Fitting an antibody Fv to a DUF2087 domain

A site that mixes nonpolar side chains, charged groups and open loop backbone poses a problem of matching. An antibody must cover the hydrophobic surface while offering partners to the polar groups it displaces from water. The site considered here spans helices and loops of a DUF2087 domain-containing protein from Cystobacterineae.

Target sequence: MEPTVPTVSEKLSRYLDAEGRLKGWPSKRSDQLQALDYLAARLPAGVEWSERELNELLKSLHTFGDWALLRRDLYDARLLDRSLDGRRYWKVPRA

Starting Fv: VH: QVQLVQSGAEVKKPGASVKVSCKAFGYTFTFYLMHWVRQAPGQGLEWVGWILPLVGKTNYAQKFQGRVTMTRDTSISTAYMELSRLRSDDTAVYYCARGDLWVGNLDIWGQGTMVTVSS VL: DIQMTQSPSSVSASVGDRVTIACRASESIGSYLNWYQQRPGKAPQLLIYAASNLHSGVPSRFSGSGSGTDFTLTINSLQPEDFATYYCQQGYRGRVTFGGGTKLEIK

Predicted complex (target, then binder):
């Protein structure tokens, strides 16, 4: 299987606009986790982001103005890691 | 069909700048990295850097830091590479190549743009 | 920077031969190693990604193996169209380095 842009599930597709942005935050946790996986897939592996840079990426990936929620949930789901001072973020590698 | 189409060959004098374009077809331009790789005549491949078109974040090889600028225009699915203060050893074919976000592979390549720097 | 060393720099072989090309990284890169074929006058084409996975449309006579620092590309039954230069490339941690290339010539 060739690594490409991750496929979007049928459930997740109803939360995306035509430009691939999240247009709503799902109420079910399982759907939230799929949305978080989708967001994490937009980050290049092995690249560090300042909080400001990461916020700009998240703003470009959703329409409801809550990049701080998305950043925290990505961290809590162990899809992002961060430095002790919280100034740098990076994608957690897949096992 | 997925493809990358680059601007035409350039001849430049030392000290000038060159800007090469790369137009993407057949895929979502903002979902991949765009790399630039050059190859001097008879030589191997040399990575110049990448841009993430979604937000414009760039990553340059240290050799080119300060001389290269990568940009894009998402409305026309086009990436650009500008190299300044050209010298004769910048003579090369410059390729754009689509990169994935996972293993860093370069799966689709443009046809290449010959840049000749001669005094 | 991660250095990528390919060997041999060139090889002559006959149709039907098995050819092995080695690539060594100066530090561990996990499996973030890709292989490319470049025919004369053409852009490179992806052959193998993530050390061992065939890119779509690549003949099964090509295979890749290795992890960490040592990697191998193998062509199990060389065909006339396999005349080319082969490059390894690391993509570890958002950086890219190519090996120096291996030119494959038919005897």
């Amino acid at each position: 299987m060739e690594p490409t842009v991750p496929t979007v599930s049928e459930k997740l597709s109803r939360y995306l606009d035509a430009e691939g942005r999240l247009k709503g935050w799902p109420s079910k946790r399982s759907d939230q986790l799929q949305a978080l996986d989708y967001l994490a897939a937009r980050l290049p592996a092995g690249v560090e982001w300042s909080e400001r840079e990461l916020n700009e990426l998240l703003k470009s990936l959703h329409t409801f103005g809550d990049w701080a929620l998305l950043r925290r949930d990505l961290y809590d789901a162990r899809l992002l890691d961060r430095s002790l001072d919280g100034r740098r973020y990076w994608k957690v590698p897949r096992a | 069909q997925v493809q990358l189409v680059q601007s035409g060959a350039e001849v430049k004098k030392p000290g000038a700048s060159v800007k090469v374009s790369c137009k993407a077809f057949g895929y979502t331009f903002t979902f991949y990295l765009m790399h630039w790789v050059r190859q001097a005549p008879g030589q191997g491949l040399e990575w110049v850097g990448w841009i993430l078109p979604l937000v414009g974040k760039t990553n340059y090889a240290q050799k080119f830091q300060g001389r290269v600028t990568m940009t894009r225009d998402t409305s026309i699915s086009t990436a650009y590479m500008e190299l300044s203060r050209l010298r004769s050893d910048d003579t090369a074919v410059y390729y754009c190549a689509r990169g994935d976000l996972w293993v860093g592979n370069l799966d689709i390549w443009g046809q290449g743009t010959m840049v000749t720097v001669s005094s | 920077d991660i250095q990528m060393t390919q060997s041999p720099s060139s090889v002559s072989a006959s149709v039907g031969d098995r050819v092995t090309i080695a690539c060594r990284a100066s530090e561990s890169i996990g499996s973030y190693l890709n292989w490319y074929q470049q025919r004369p006058g053409k852009a490179p084409q992806l052959l193998i990604y993530a050390a061992s996975n065939l890119h779509s449309g690549v003949p099964s006579r090509f295979s890749g193996s290795g992890s960490g620092t040592d990697f191998t590309l193998t062509i199990n039954s060389l065909q006339p169209e396999d005349f080319a230069t082969y490059y390894c490339q690391q993509g570890y941690r958002g950086r890219v380095t190519f090996g120096g290339g291996t030119k494959l010539e038919i005897k």

All structures and binding changes described here are a computational model's predictions, not experimental observations. Residues are numbered sequentially along each chain, rather than by an antibody convention.

At the start, heavy-chain L52, L54 and V55 in CDR-H2 cover a largely nonpolar patch formed by target P44, W49, L57, S60 and L61. Heavy-chain L101 in CDR-H3 makes a backbone-to-backbone hydrogen bond with target A45, while CDR-H1 and the light chain meet the target's N-terminal segment. Each mutant is made from, and compared with, the best design so far, called the parent sequence.

1. Heavy-chain K57Y is predicted to impair binding severely. The CDR-H2 lysine lies against target W49 and forms a salt bridge with target E53, whereas the mutant has no reliable pose. Losing the ion pair may matter in this starting interface, although there are no new contacts to test that reading. The parent sequence stands.

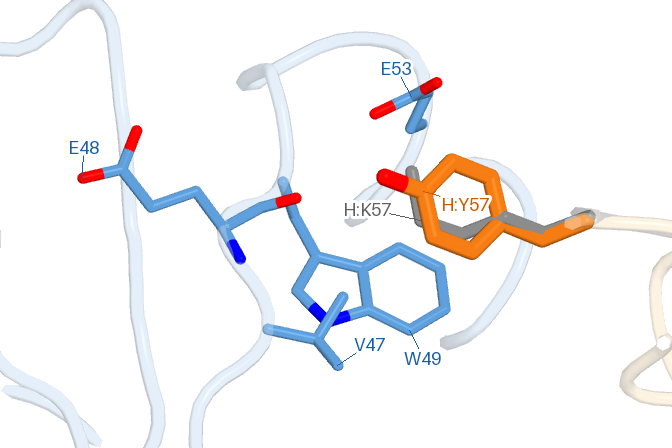
Heavy-chain K57Y overlaid on the parent pose near target W49 and E53, with the old side chain gray, the new one orange and target residues blue. Here and below, any dashes link polar atoms that lie close in one sampled model; a bond that most other predictions lack is treated as absent in the text.

2. Pairing heavy-chain D107K with light-chain H55N is predicted to impair binding greatly. Neither original residue touches the target steadily, and the mutant cannot be placed with confidence, so contacts do not explain the loss. The charge reversal could disturb CDR-H3, but neither substitution is tested alone. Both are dropped.

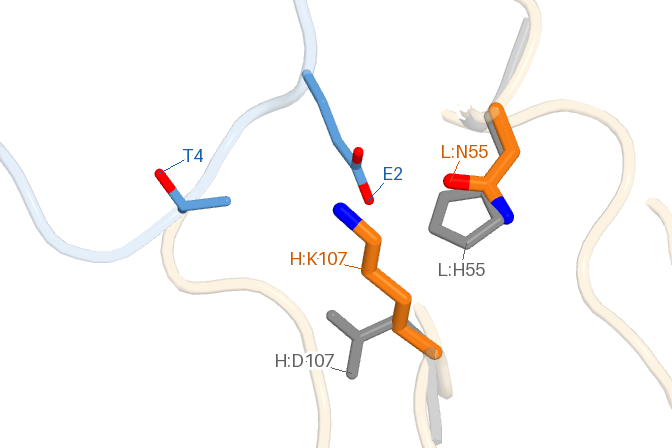
Heavy-chain D107K and light-chain H55N overlaid on the parent pose, with target E2 and T4.

3. The mutant carrying heavy-chain L54H and V55T is predicted to impair binding sharply. In the parent sequence, the leucine rests on target L57, S60 and L61, and the valine on target W49 and L57. No dependable pose remains after the change, plausibly because more polar side chains suit this greasy patch poorly. Leucine and valine stay.

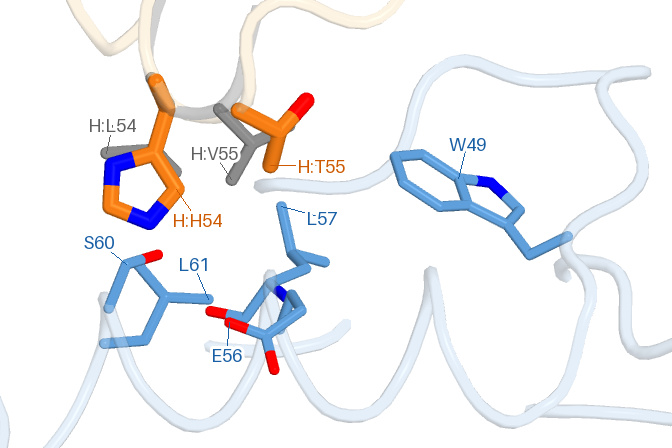
Heavy-chain L54H and V55T overlaid on the parent pose, beside target W49, L57, S60 and L61.

4. Light-chain Y49N, a framework substitution, is predicted to impair binding. The tyrosine lies against target M1 and E2 and hydrogen-bonds to the E2 backbone. Asparagine keeps no lasting contact, and the pose shifts. It is probably too short to reach the N-terminal segment as the ring does, and it is not kept.

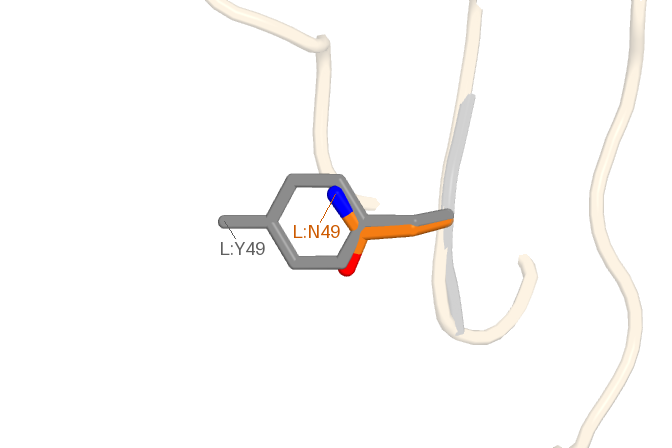
Light-chain Y49N, with the parent antibody overlaid on the mutant's pose.

5. Heavy-chain N105A is predicted to improve binding. Neither residue at this CDR-H3 position holds a steady target contact in this comparison, so the cause is unclear. A small nonpolar side chain may simply be easier to accommodate than an amide. This mutant becomes the parent sequence.

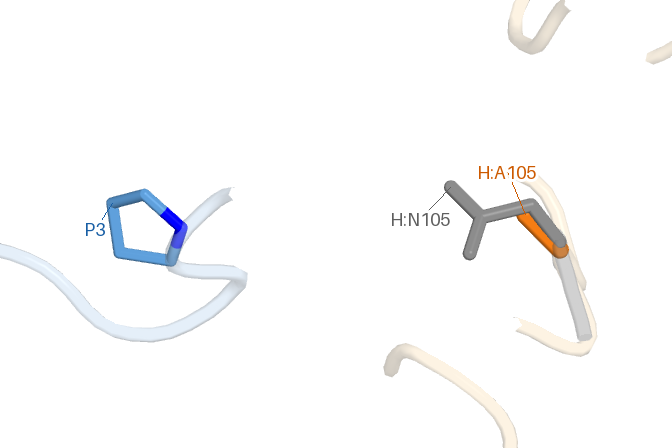
Heavy-chain N105A near target P3.

6. In CDR-H2, heavy-chain L52Y is predicted to improve binding. The leucine in the current parent touches only target W49. Tyrosine reaches target P44, W49 and L57 and hydrogen-bonds to the backbone of target R42, although heavy-chain L101 loses contact with target L43. A ring tipped with a hydroxyl seems well matched to a nonpolar surface edged by exposed backbone. The substitution is carried forward.

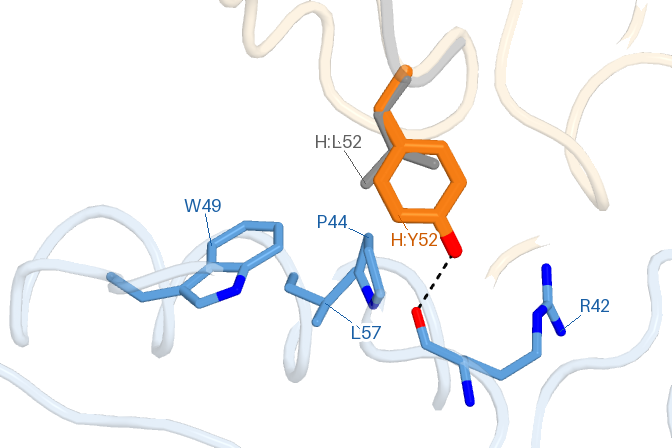
Heavy-chain L52Y among target R42, P44, W49 and L57.

7. With heavy-chain W102E, binding is predicted to stay about the same. The tryptophan only grazes target A45, while glutamate forms salt bridges with target K91 and R94. Heavy-chain K57 also gains contact with target V47, and light-chain G94 a backbone hydrogen bond with target A45. The new ion pairs may only repay the cost of stripping water from their charges. Tryptophan is retained.

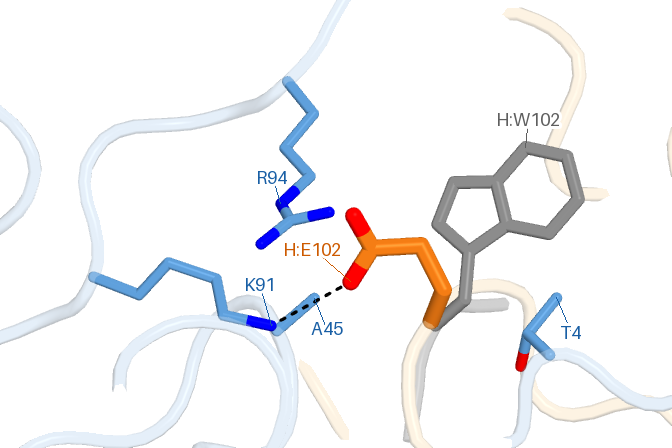
Heavy-chain W102E with target A45, K91 and R94.

8. The CDR-H1 substitution heavy-chain Y32N is predicted to impair binding. Tyrosine contacts target T4 and V5 and hydrogen-bonds to the V5 backbone, and asparagine does neither. The pose shifts, bringing heavy-chain L33 onto target G46 and V47 but pulling heavy-chain F31 off target R42 and heavy-chain L54 off target L57 and S60. A ring here may help orient the antibody, and the parent sequence keeps it.

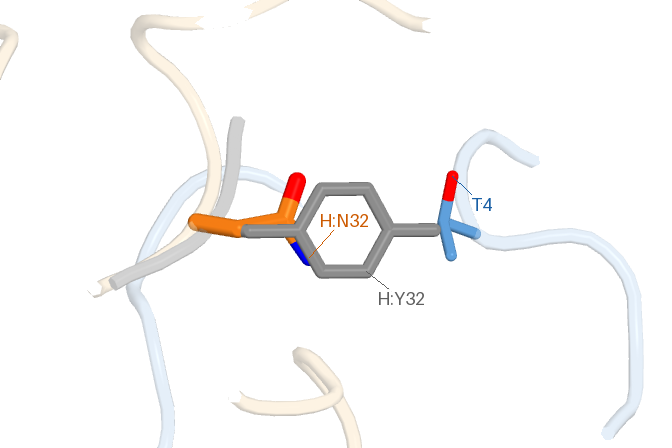
Heavy-chain Y32N near target T4, with the parent antibody overlaid on the mutant's pose.

9. Together, heavy-chain G104Y and light-chain Y49W are predicted to improve binding. Where glycine makes no stable contact, the new CDR-H3 tyrosine rests on target A45 and hydrogen-bonds to its backbone. The light-chain tryptophan covers target M1, E2 and P3 as its predecessor does, keeping the hydrogen bond to the M1 backbone but losing that to E2. Heavy-chain K57 also picks up target V47. The added hold on target A45 is a plausible cause, but the two effects cannot be separated. Both substitutions enter the parent sequence.

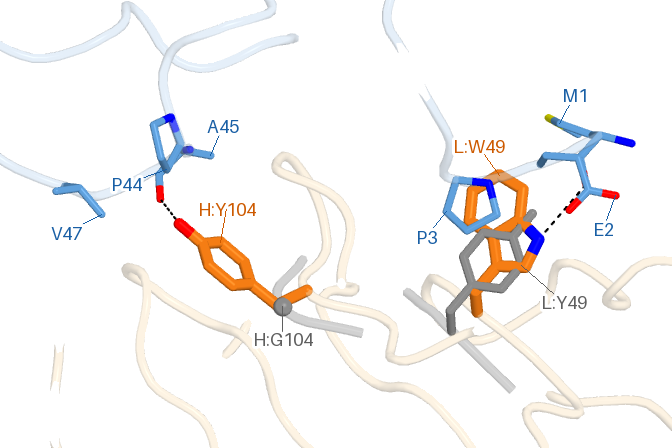
Heavy-chain G104Y and light-chain Y49W with target M1, E2, P3 and A45.

10. Heavy-chain Y52R is predicted to impair binding drastically. The tyrosine sits against target P44 and W49 and bonds to the backbone of target R42, whereas the arginine mutant yields no trustworthy pose. Burying a positive charge on this nonpolar surface, close to a target arginine, is probably costly. Tyrosine remains.

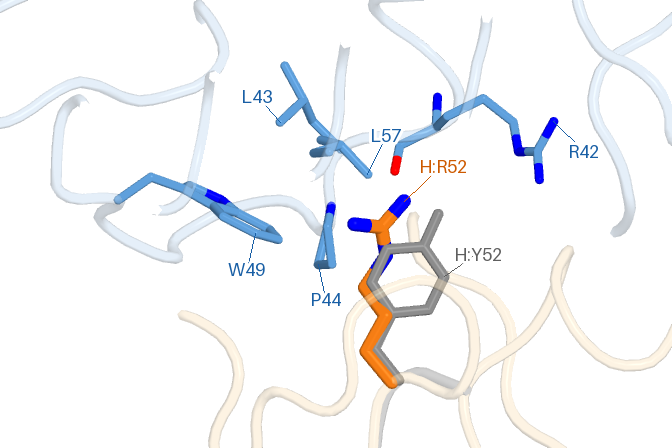
Heavy-chain Y52R overlaid on the parent pose, among target R42, P44, W49 and L57.

11. Combining heavy-chain Y32H and Y104R is predicted to leave binding essentially unchanged. Histidine gives up the contact with target V5, and arginine keeps the hydrogen bond to the target A45 backbone without the packing. Unless the two effects offset each other, this suggests that those packing contacts are dispensable while a ring and a hydrogen bond remain. Neither substitution is adopted.

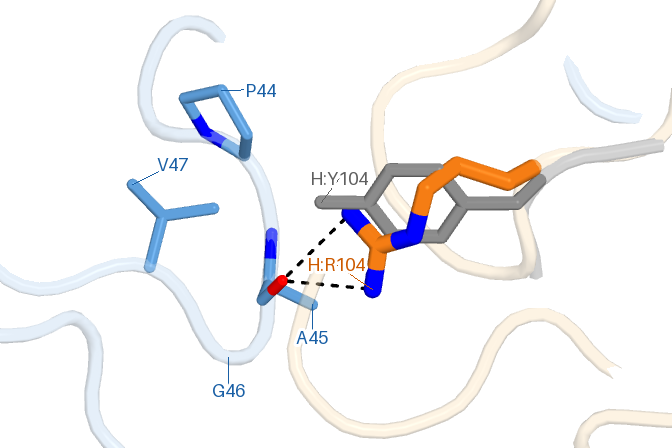
Heavy-chain Y104R beside target P44, A45, G46 and V47.

12. Little change in binding is predicted for light-chain S56R. The CDR-L2 serine hydrogen-bonds to target E2, while arginine merely brushes target M1 and forms no salt bridge. Light-chain W49 also loses its bond to the target M1 backbone. These bonds at the chain's end may be worth little in competition with water. Serine stays.

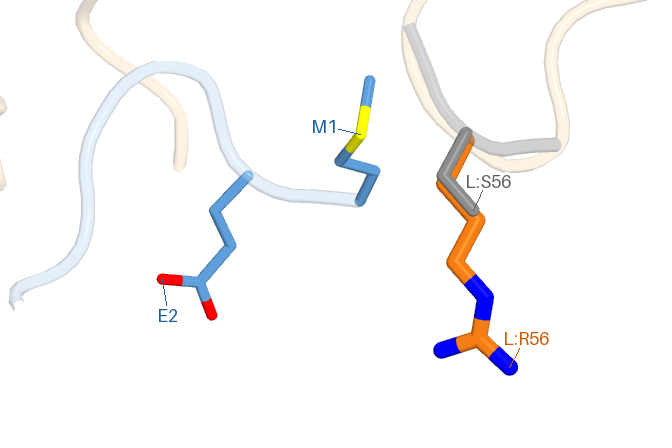
Light-chain S56R near target M1 and E2.

13. Light-chain N53H is predicted to be roughly neutral for binding. A glancing contact with target M1 disappears, and heavy-chain V103 gains one with target P3. This CDR-L2 position appears peripheral, and the parent sequence is unchanged.

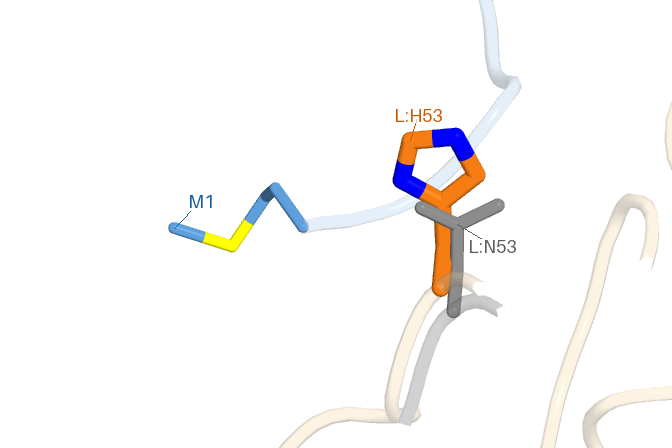
Light-chain N53H near target M1.

14. Heavy-chain L54Y with V55I is predicted to impair binding severely. Tyrosine retains the contacts with target L57, S60 and L61 and adds a hydrogen bond to the S60 backbone. Isoleucine retains target W49 and L57 and adds E56. The contacts therefore do not account for the loss, though the extra bulk may strain a close fit. The pair is discarded.

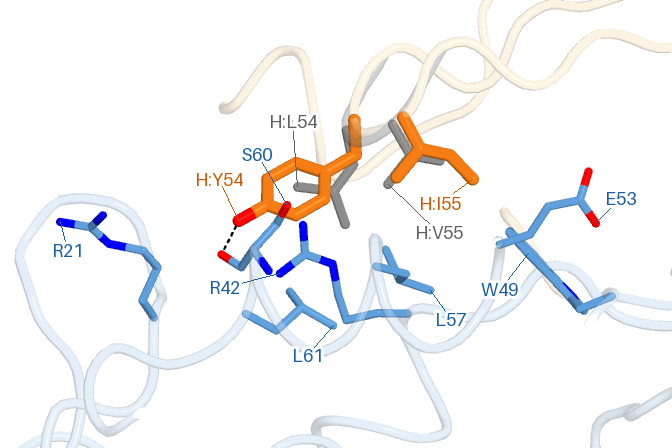
Heavy-chain L54Y and V55I with target W49, L57, S60 and L61.

15. Made in the current parent sequence, heavy-chain K57Y is predicted to leave binding about the same. Lysine touches target V47 and W49, bonds to the target E48 backbone and pairs with target E53. Tyrosine instead lies against target W49, E53 and L57 and bonds to the E53 backbone. Heavy-chain F31 gains target G20, while heavy-chain Y52, L54 and V55 each lose some packing. The contrast with the first mutant suggests that the intervening substitutions make the salt bridge less necessary. Lysine is kept.

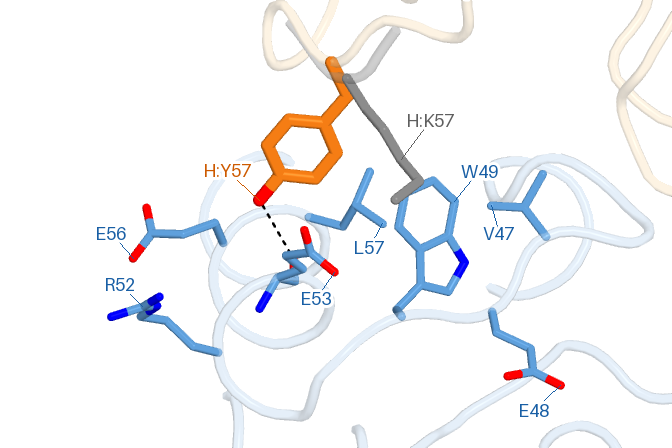
Heavy-chain K57Y among target V47, E48, W49, E53 and L57.

16. The combination of heavy-chain Y104N and light-chain R93L is predicted to impair binding. Asparagine loses both the packing and the backbone hydrogen bond at target A45. The CDR-L3 leucine settles on target G46, which arginine only skims. Elsewhere, heavy-chain W50 gains target P44 and heavy-chain Y52 loses target W49. Asparagine may be too short to make the bond that tyrosine and arginine both make, although the light-chain substitution could share the blame. Neither is kept.

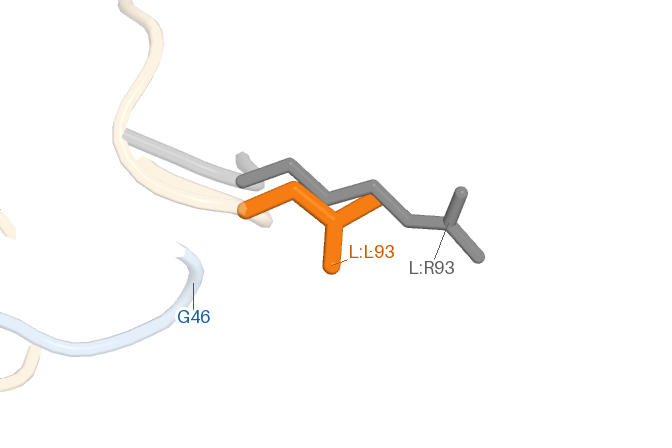
Light-chain R93L beside target G46.

The best design is the ninth mutant, which carries heavy-chain L52Y, G104Y and N105A and light-chain Y49W. It is predicted to bind far better than the starting Fv, and its interface is modelled with confidence.

Final Fv: VH: QVQLVQSGAEVKKPGASVKVSCKAFGYTFTFYLMHWVRQAPGQGLEWVGWIYPLVGKTNYAQKFQGRVTMTRDTSISTAYMELSRLRSDDTAVYYCARGDLWVYALDIWGQGTMVTVSS VL: DIQMTQSPSSVSASVGDRVTIACRASESIGSYLNWYQQRPGKAPQLLIWAASNLHSGVPSRFSGSGSGTDFTLTINSLQPEDFATYYCQQGYRGRVTFGGGTKLEIK

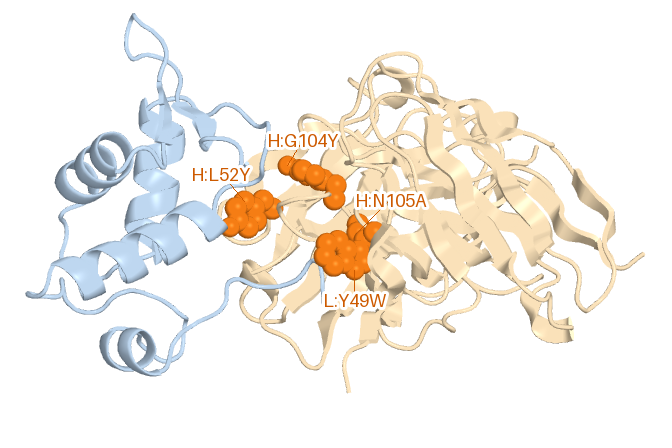
The whole final complex, with the target pale blue, the antibody pale orange and the side chains that differ from the start as orange spheres.

The predictions favor an interface built on CDR-H2. Tyrosine at heavy-chain 52 covers target P44 and W49 while bonding to the R42 backbone, and modest aliphatic residues at heavy-chain 54 and 55 fit around target L57. Lysine at heavy-chain 57, paired with target E53, is the safer choice across backgrounds.

In CDR-H3, they favor hydrogen bonds to the target A45 backbone from heavy-chain L101 and, probably, from a long side chain at heavy-chain 104. Alanine suits heavy-chain 105, which rests on target P3 in the final model. Aromatic rings at heavy-chain 32 and light-chain 49 appear to steady the antibody along the target's N-terminal segment.

The predictions disfavor arginine at heavy-chain 52, a more polar or bulkier pair at heavy-chain 54 and 55, asparagine in place of the contacting tyrosines, and heavy-chain D107K combined with light-chain H55N. Extra salt bridges to target K91 and R94 bring no predicted gain.